# Editing a nanobody against adenylyl-sulfate kinase

The target was adenylyl-sulfate kinase from Spirosoma: MNTNAIVIWLTGLSGAGKTTIAQELVRQLSRQGVKACNLDGDQLRKGLNANLSYSEADRTENVRRTAEVAKLMADNGIVPIVSLISPTQAMRSLARSIVSDHRFVLVYVNAPLALCEQRDVKQLYKKARLGLVTQFTGIDAAYEAPHDYDIELLTAYQDVLTCTASIQQYITHAYSTIDQ

The starting nanobody, numbered sequentially along its chain, was: QVQLQESGGGLVQAGGSLTLSCAVSGLTFSLIHMGWFRQAPGKEREFVAAIGSISGNTYYTDSVKGRFTISRDNAKNTVFLQMNSLKPEDTAVYYCAAADYGGPRSLRDGNIALYWGQGTQVTVSS

Structure prediction before any mutation:
């Protein structure tokens, strides 16, 4: 049995669809008998990361802690599925280095800013535009689109089931090439 | 039925230029990732260049950086490889490849299933 687990890391803007895709993927993997866990940035900030602000230093610490939890899960046969903005190349490189003993699969959840603002389910973009939330990625903090992603999901054109099917096809093919 | 048809190969002198084209049918072209691979006589097929669907991110193998440019025209369902400053070492059969999932990096790395064209010969004389 191959001991190297796959770590699925979803990056993208708030409102791009990361959490919805991650939750559906966990559900699908569970039905296949695969242990998986969604490590969601907003949920982690309600517990493990509750003491972290949105400063760049604390966003980096959020990424660091999330990657360390993902490593621990992967070491123990649980597929971590991270849904976290992780807006900079430096933050994503840090995550990759922390989980370097495992296959790090970077998933770019690519939705245009305008679509994310239109969705604005939690009113966060509205609050950011009014100045009630500062250092908000896409408004007054930068999002550096990744160039090193393994999977691109185009949520303006693809529904959640198409997106999860793309990730599952990648996983299936990757395990086939490893066993060879 | 998915079809990839390469064209534009031929014989060229070292230092010359060629443009390869690959017309794609049977897929929604604007949503697929495209790439070029090549296979020299007696060698394994190797990655040359890739271009992403919407993001348009490009990747090149080191030996062609600065000389080759991959581009796409979604209106014509066609991907191109502009090859400049050609060297005898570029002599190969060039294959067009497409992926309807994953991304251009995973296409490069062989981590996803690909559709293949039949290839077009490029010969660079010294």
């Amino acid at each position: 049995m191959n001991t190297n687990a796959i770590v699925i890391w979803l990056t993208g803007l708030s409102g791009a669809g990361k959490t919805t895709i991650a939750q559906e993927l966990v559900r699908q993997l569970s039905r296949q008998g695969v242990k998986a866990c969604n490590l969601d940035g907003d949920q982690l900030r309600k517990g493990l990361n509750a003491n972290l602000s949105y400063s760049e230093a604390d966003r980096t610490e959020n990424v660091r802690r999330t990657a360390e939890v993902a490593k621990l899960m992967a070491d123990n046969g649980i597929v971590p599925i991270v849904s976290l903005i992780s807006p900079t190349q430096a933050m994503r490189s840090l995550a990759r280095s922390i989980v370097s003993d495992h296959r790090f699969v970077l998933v770019y959840v690519n939705a245009p800013l305008a679509l994310c603002e239109q969705r604005d389910v939690k009113q966060l973009y509205k609050k950011a535009r009014l100045g009630l939330v500062t250092q908000f990625t896409g408004i007054d903090a930068a999002y550096e689109a990744p160039h090193d992603y393994d999977i691109e999901l185009l949520t303006a054109y693809q529904d959640v089931l198409t997106c999860t099917a793309s990730i599952q096809q990648y996983i299936t093919h990757a395990y086939s090439t490893i066993d060879q | 039925q998915v079809q990839l048809q390469e064209s534009g190969g031929g014989l060229v002198q070292a230092g010359g230029s060629l443009t390869l084209s690959c017309a794609v049918s049977g897929l929604t072209f604007s949503l697929i990732h495209m790439g070029w691979f090549r296979q020299a006589p007696g060698k394994e097929r190797e990655f040359v260049a890739a271009i992403g669907s919407i993001s348009g991110n490009t990747y090149y193998t080191d030996s062609v950086k600065g000389r080759f440019t991959i581009s796409r025209d979604n209106a014509k369902n066609t991907v191109f490889l502009q090859m400049n400053s050609l060297k005898p070492e570029d002599t190969a059969v060039y294959y067009c490849a497409a992926a309807d999932y994953g991304g251009p990096r995973s296409l490069r790395d062989g981590n996803i299933a690909l559709y293949w064209g039949q290839g077009t010969q490029v010969t660079v004389s010294s």

None of these binders was made or assayed, so every structure and every effect on binding is a prediction.

## CDR2 and CDR3 along the target's D148 to E152 stretch

The first variant combined I54V in CDR2 with G102L in CDR3, and the pair appeared highly detrimental to predicted binding. In the starting design, the binder's I54 lay against the target's L154 and Y157, while G102 made a main-chain hydrogen bond with the main chain of E152, a target strand residue. The variant could not be placed reliably on the target. Valine shortens a hydrophobic contact, and leucine adds bulk where two backbones meet, but this variant could not separate those effects.

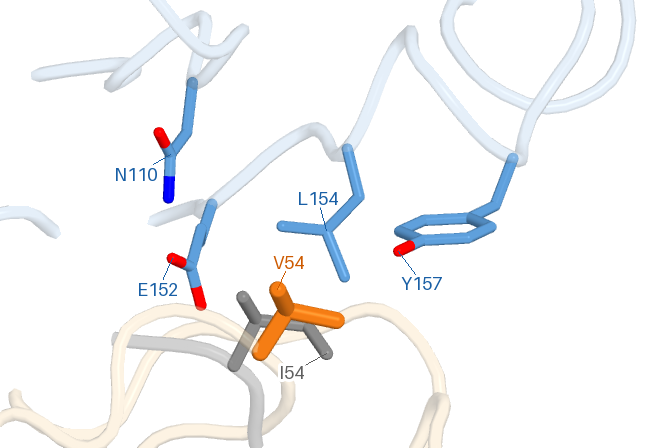
The I54V edit near the target's E152, L154 and Y157, with the old side chain gray, the new one orange and target residues blue. Only one of the repeated predictions is pictured each time, with dashes for its possible hydrogen bonds; a bond that most other predictions lack is treated as absent in the text.

R105I, when placed in the running best, still the starting design, shifted predicted binding very unfavorably. The binder's R105 in CDR3 had formed salt bridges with the target's D148 and D150, rested against D148 and hydrogen-bonded to its backbone. With isoleucine, the model found no dependable binding mode. The edit removed a positive charge near the target's R96, but any relief was probably outweighed by losing the partner for this acidic loop.

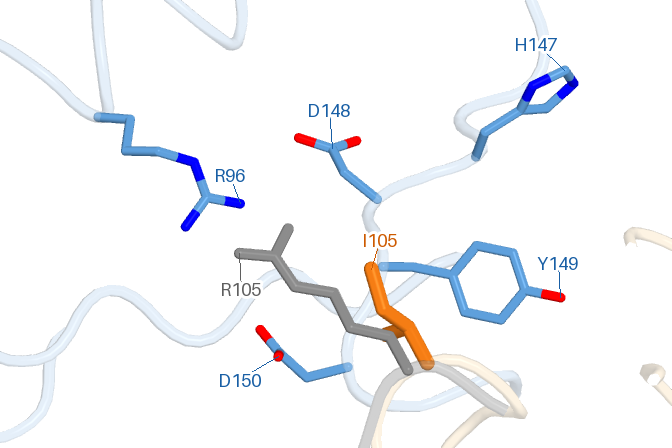
R105I laid onto the earlier design's pose, beside the target's R96, D148 and D150.

The S106T variant's predicted affinity for the target fell sharply. The binder's S106 sat against the target's D150 and Y170 and hydrogen-bonded to the D150 backbone, whereas the threonine variant had no trustworthy pose. Threonine keeps the hydroxyl, so the likely difficulty was its extra methyl group, in a spot with little room between a target loop and helix.

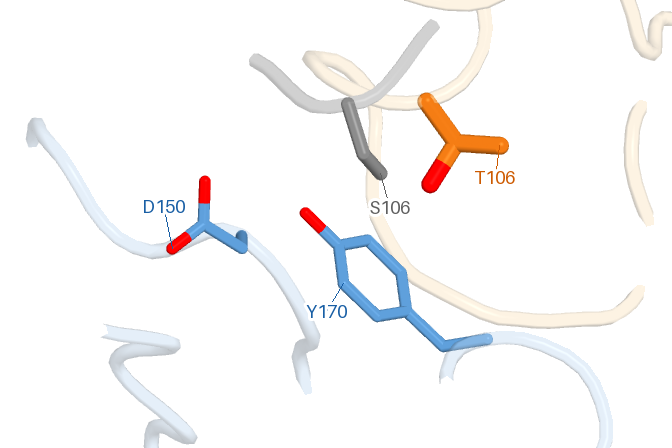
S106T with the target's D150 and Y170.

The variant carrying G103K and I112V, both in CDR3, was expected to bind far more weakly than the running best. The binder's G103 had paired backbone to backbone with the target's D150. Its I112 had leaned on Y170, with a main-chain hydrogen bond to H173 in the same target helix. The variant's position on the target was too uncertain to read new contacts. Lysine might seem a good match for a nearby aspartate, but it also demands space that glycine does not. Either edit could have been responsible on this evidence.

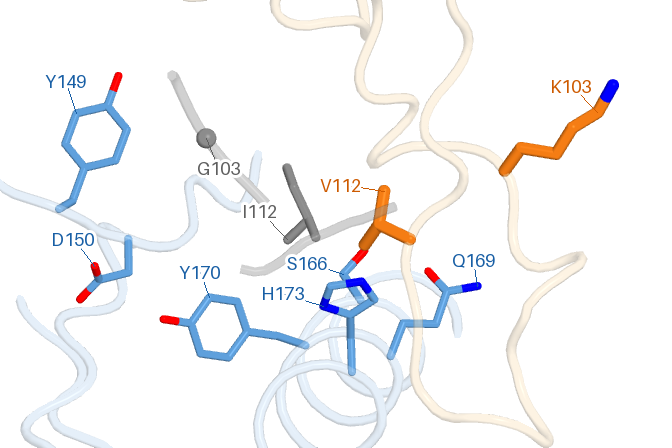
G103K and I112V laid onto the earlier design's pose, with the target's Y149, D150, Y170 and H173.

In terms of predicted binding, R105F made the binder far inferior to the running best. As with isoleucine, no reliable complex emerged to replace the one in which arginine engaged the target's D148 and D150. Phenylalanine offers a broad face for packing, but neither a charge nor a side-chain hydrogen-bond donor. The two results together suggested that hydrophobic bulk could not stand in for arginine's polar interactions.

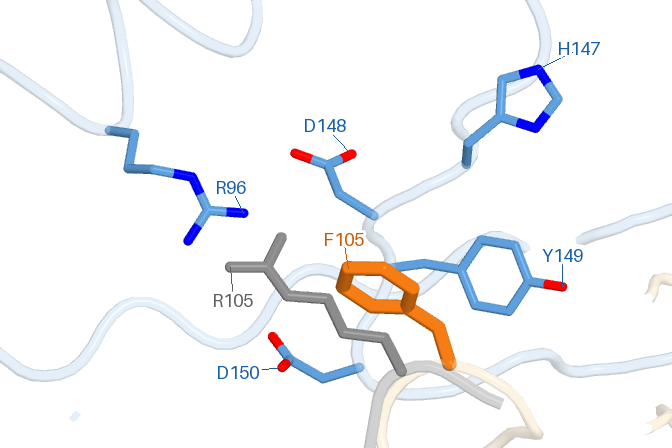
R105F with the target's R96, D148 and D150.

## CDR3 against the Y170 helix

Computed binding strength for the I112L variant was lower than for the running best. The binder's isoleucine had touched the target's Y170 while its backbone bonded to H173, and with leucine the pose became uncertain. The two side chains are equal in size and similarly hydrophobic, which pointed to shape: leucine branches one carbon farther from the backbone and may have fitted less well against the tyrosine ring.

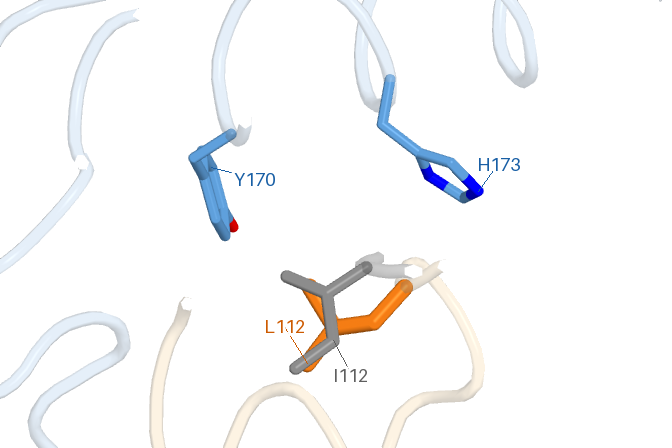
I112L laid onto the earlier design's pose, next to the target's Y170 and H173.

I112V on its own appeared beneficial to predicted binding, and this variant became the running best. Valine kept the contact with the target's Y170, although the backbone hydrogen bond to H173 was not seen in this model. Over in CDR2, the binder's S55 gained packing against the target's Y149, and I54 lost its contact with Y157.

These contacts did not readily explain the gain, though valine does preserve the branching close to the backbone that leucine lacks. The result also made G103K the probable cause of the earlier loss with G103K and I112V together.

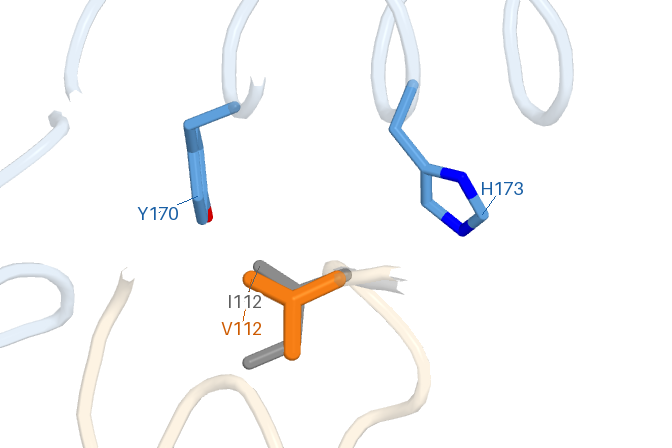
I112V with the target's Y170 and H173.

## CDR2 beside Y149 and E152

I54G and S55A, placed together in the running best, shifted predicted binding very favorably, and both were carried forward. The binder's I54 had been resting on the target's L154, and glycine traded that contact for a main-chain hydrogen bond to E152. Alanine at 55 gave up serine's hydrogen bond to the target's Y149 but kept the packing on that ring and the backbone bond to E152. The binder's N57 now hydrogen-bonded to Y149, while its H33 lost contact with E152.

A plausible reading was that the smaller, more flexible loop could turn its backbone amides toward the glutamate, with N57 taking over the polar role of S55. Neither edit was tried alone, so the gain belonged to the pair.

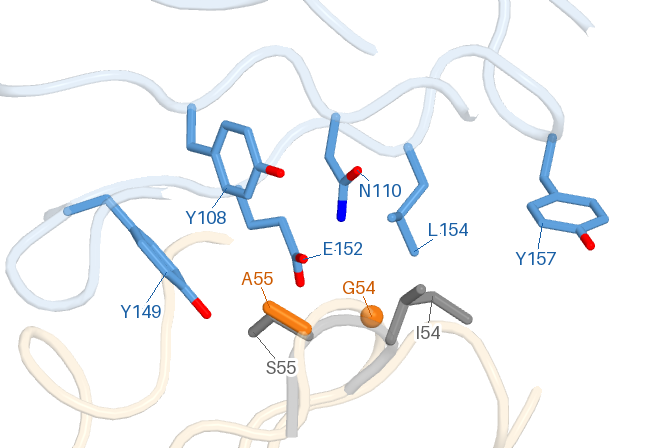
I54G and S55A with the target's Y149, E152, L154 and Y157.

## CDR3 and Y59 across the helix and the H147 to E152 stretch

The N111Q variant's predicted affinity for the target decreased. In the running best, the binder's N111 in CDR3 lay against the target's Y170 and A174. The longer glutamine kept Y170 and reached a new hydrogen-bond partner, the target's R103, but no longer touched A174. A surface hydrogen bond has to compete with water, and this one may not have repaid the loss of a compact fit against the helix.

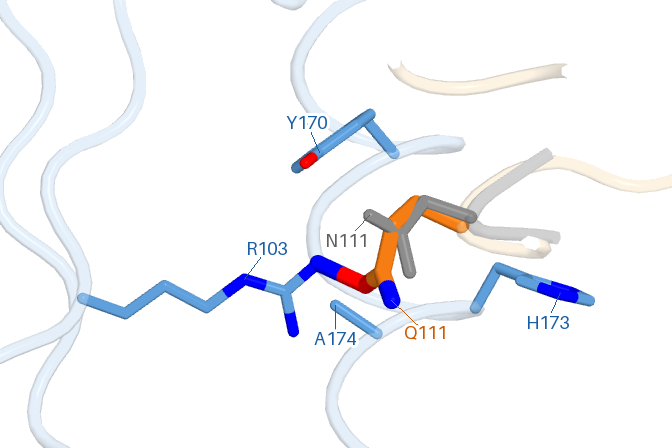
N111Q with the target's R103, Y170 and A174.

The G102M variant was expected to show much weaker binding than the running best. The binder's glycine had made the backbone pairing with the target's E152, and with methionine the nanobody could not be docked with any certainty. Even a flexible, unbranched side chain seemed unwelcome, probably because the main chains must approach closely or because the loop needs a conformation that favors glycine. G102L could therefore have been enough to explain the first variant's result, although I54V was never isolated.

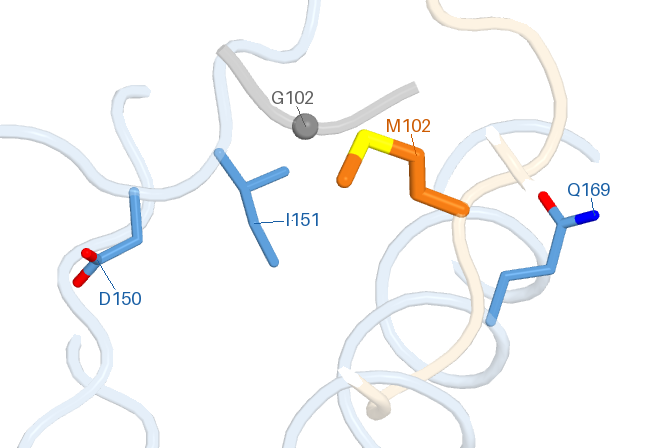
G102M laid onto the earlier design's pose, near the target's D150, I151 and Q169.

In terms of predicted binding, Y59V in CDR2 together with Y101F in CDR3 left the binder inferior to the running best. The binder's Y59 had hydrogen-bonded to the backbone of the target's H147, and valine made no lasting contact with the target. Phenylalanine at 101 retained tyrosine's packing on the target's S166, Q169 and Y170, though the binder's V112 lost its contact with Y170. The shortened side chain at 59 was the more obvious suspect, but a cost from Y101F could not be excluded.

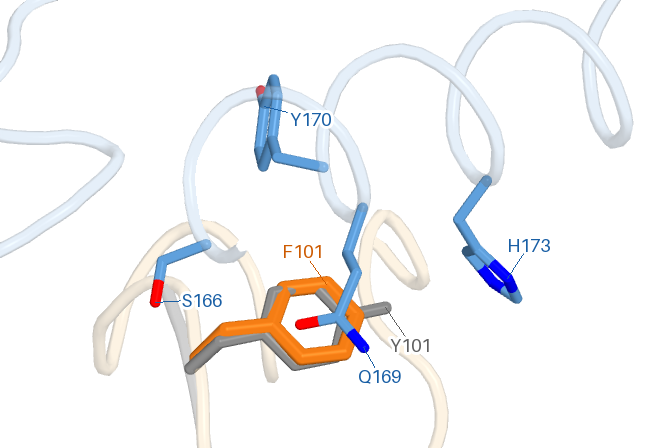
Y101F with the target's S166, Q169 and Y170.

Computed binding strength for the Y101R variant was far below that of the running best. The binder's tyrosine had covered the target's S166, Q169 and Y170, and arginine left the complex without a credible arrangement. This helical patch presumably suited a flat, rigid ring better than a flexible, charged chain, since none of those three residues offered a negative charge.

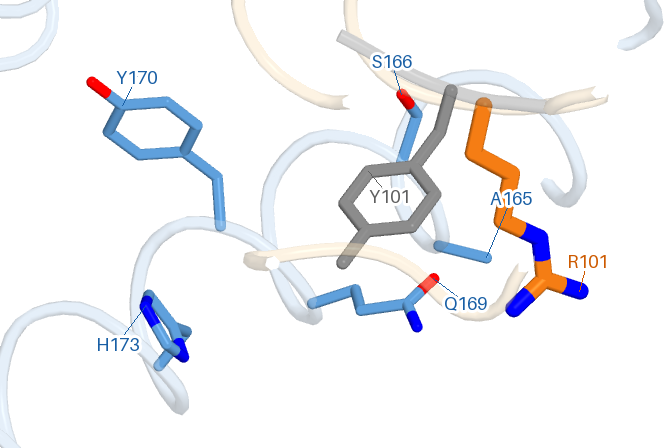
Y101R with the target's S166, Q169 and Y170.

## CDR1 near Y157

S30R appeared inconsequential for predicted binding and was not carried forward. The binder's S30 in CDR1 only grazed the target's L154, whereas arginine reached over to lie against Y157. Arginine can pack well on an aromatic ring, but at the edge of the interface that contact may only just have paid for restraining a long side chain.

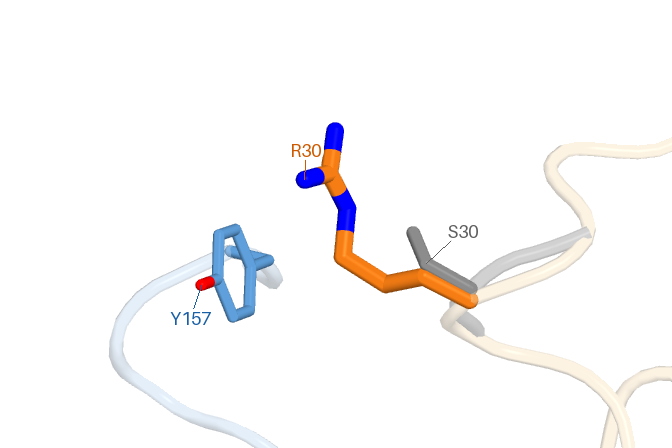
S30R with the target's Y157.

## Positions 106 and 59 around the H147 to D150 loop

S106T, this time placed in a running best that carried I54G, S55A and I112V, again shifted predicted binding very unfavorably. Here there was a pose to inspect. Threonine lacked serine's hydrogen bond to the backbone of the target's D150 and only brushed D150 and Y170.

The disturbance spread to other binder residues. R105 stopped packing on the target's D148, and N111 on Y170. N57 exchanged its hydrogen bond to Y149 for bonds to the backbone of P146 and H147, and Y101 picked up H173. The added methyl seemed to push CDR3 out of its seat, which fitted the earlier result for the same edit.

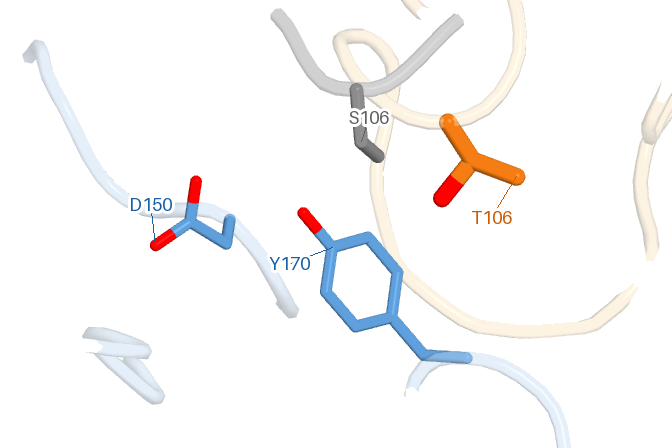
S106T with the target's D150 and Y170.

The Y59W variant's predicted affinity for the target increased, and it became the running best. Tryptophan gave up tyrosine's hydrogen bond to the backbone of the target's H147 and instead packed against both H147 and D148. Its larger ring presumably covered this loop more effectively. Taken with the variant containing valine, which made no lasting contact, this suggested that reach and surface mattered more at 59 than the hydroxyl did.

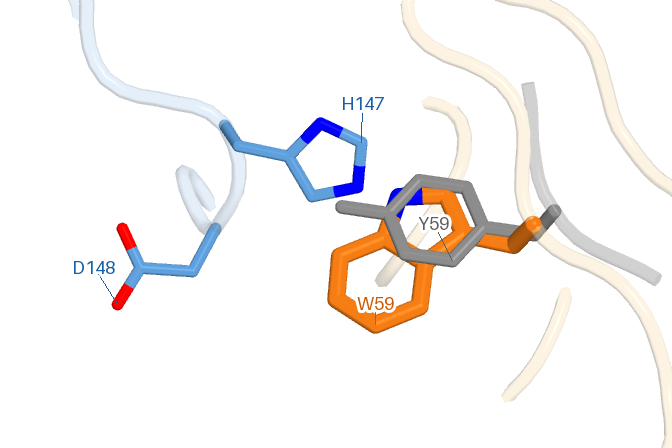
Y59W with the target's H147 and D148.

## What the target wants from a binder

The best design overall carried I54G, S55A, Y59W and I112V, had a confidently modelled interface, and was predicted to bind far better than the start.

Its sequence was: QVQLQESGGGLVQAGGSLTLSCAVSGLTFSLIHMGWFRQAPGKEREFVAAIGSGAGNTWYTDSVKGRFTISRDNAKNTVFLQMNSLKPEDTAVYYCAAADYGGPRSLRDGNVALYWGQGTQVTVSS

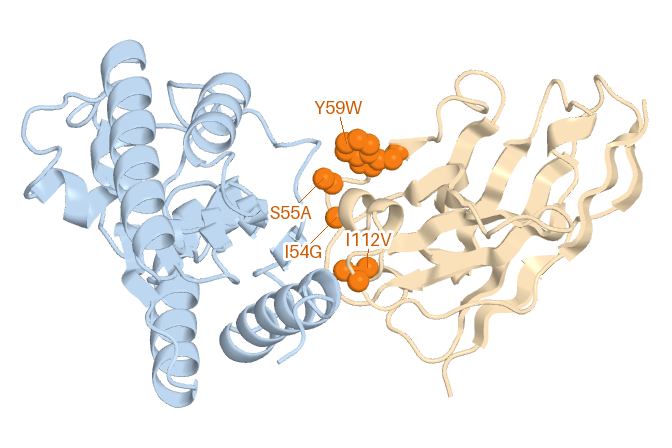
The whole final complex, with the target pale blue, the binder pale orange and the side chains that differ from the start as orange spheres.

The predictions favored an interface built on backbone pairing between the binder's G102 and G103 and the target's E152 and D150, with glycine kept at both positions. Beside them, they favored arginine at 105 facing the acidic D148 loop, although its salt bridges were absent from the final model, and a small serine at 106 bonding to the D150 backbone.

On the target's Y170 helix, the predictions favored an aromatic ring at binder position 101, a compact asparagine at 111 and a small, branched valine at 112, whose backbone bond to H173 was back in the final model. In CDR2, they favored glycine and alanine as a pair at 54 and 55, offering their backbones to the target's E152, and a large aromatic at 59 over H147 and D148.

The edits to avoid, by these predictions, were added bulk at 102, 106 and probably 103, hydrophobic replacements at 105, arginine at 101, glutamine at 111 and leucine at 112. New contacts at positions 30 and 111 brought no predicted gain, so a close fit at the center of the interface seemed to count for more than extra reach at its edges.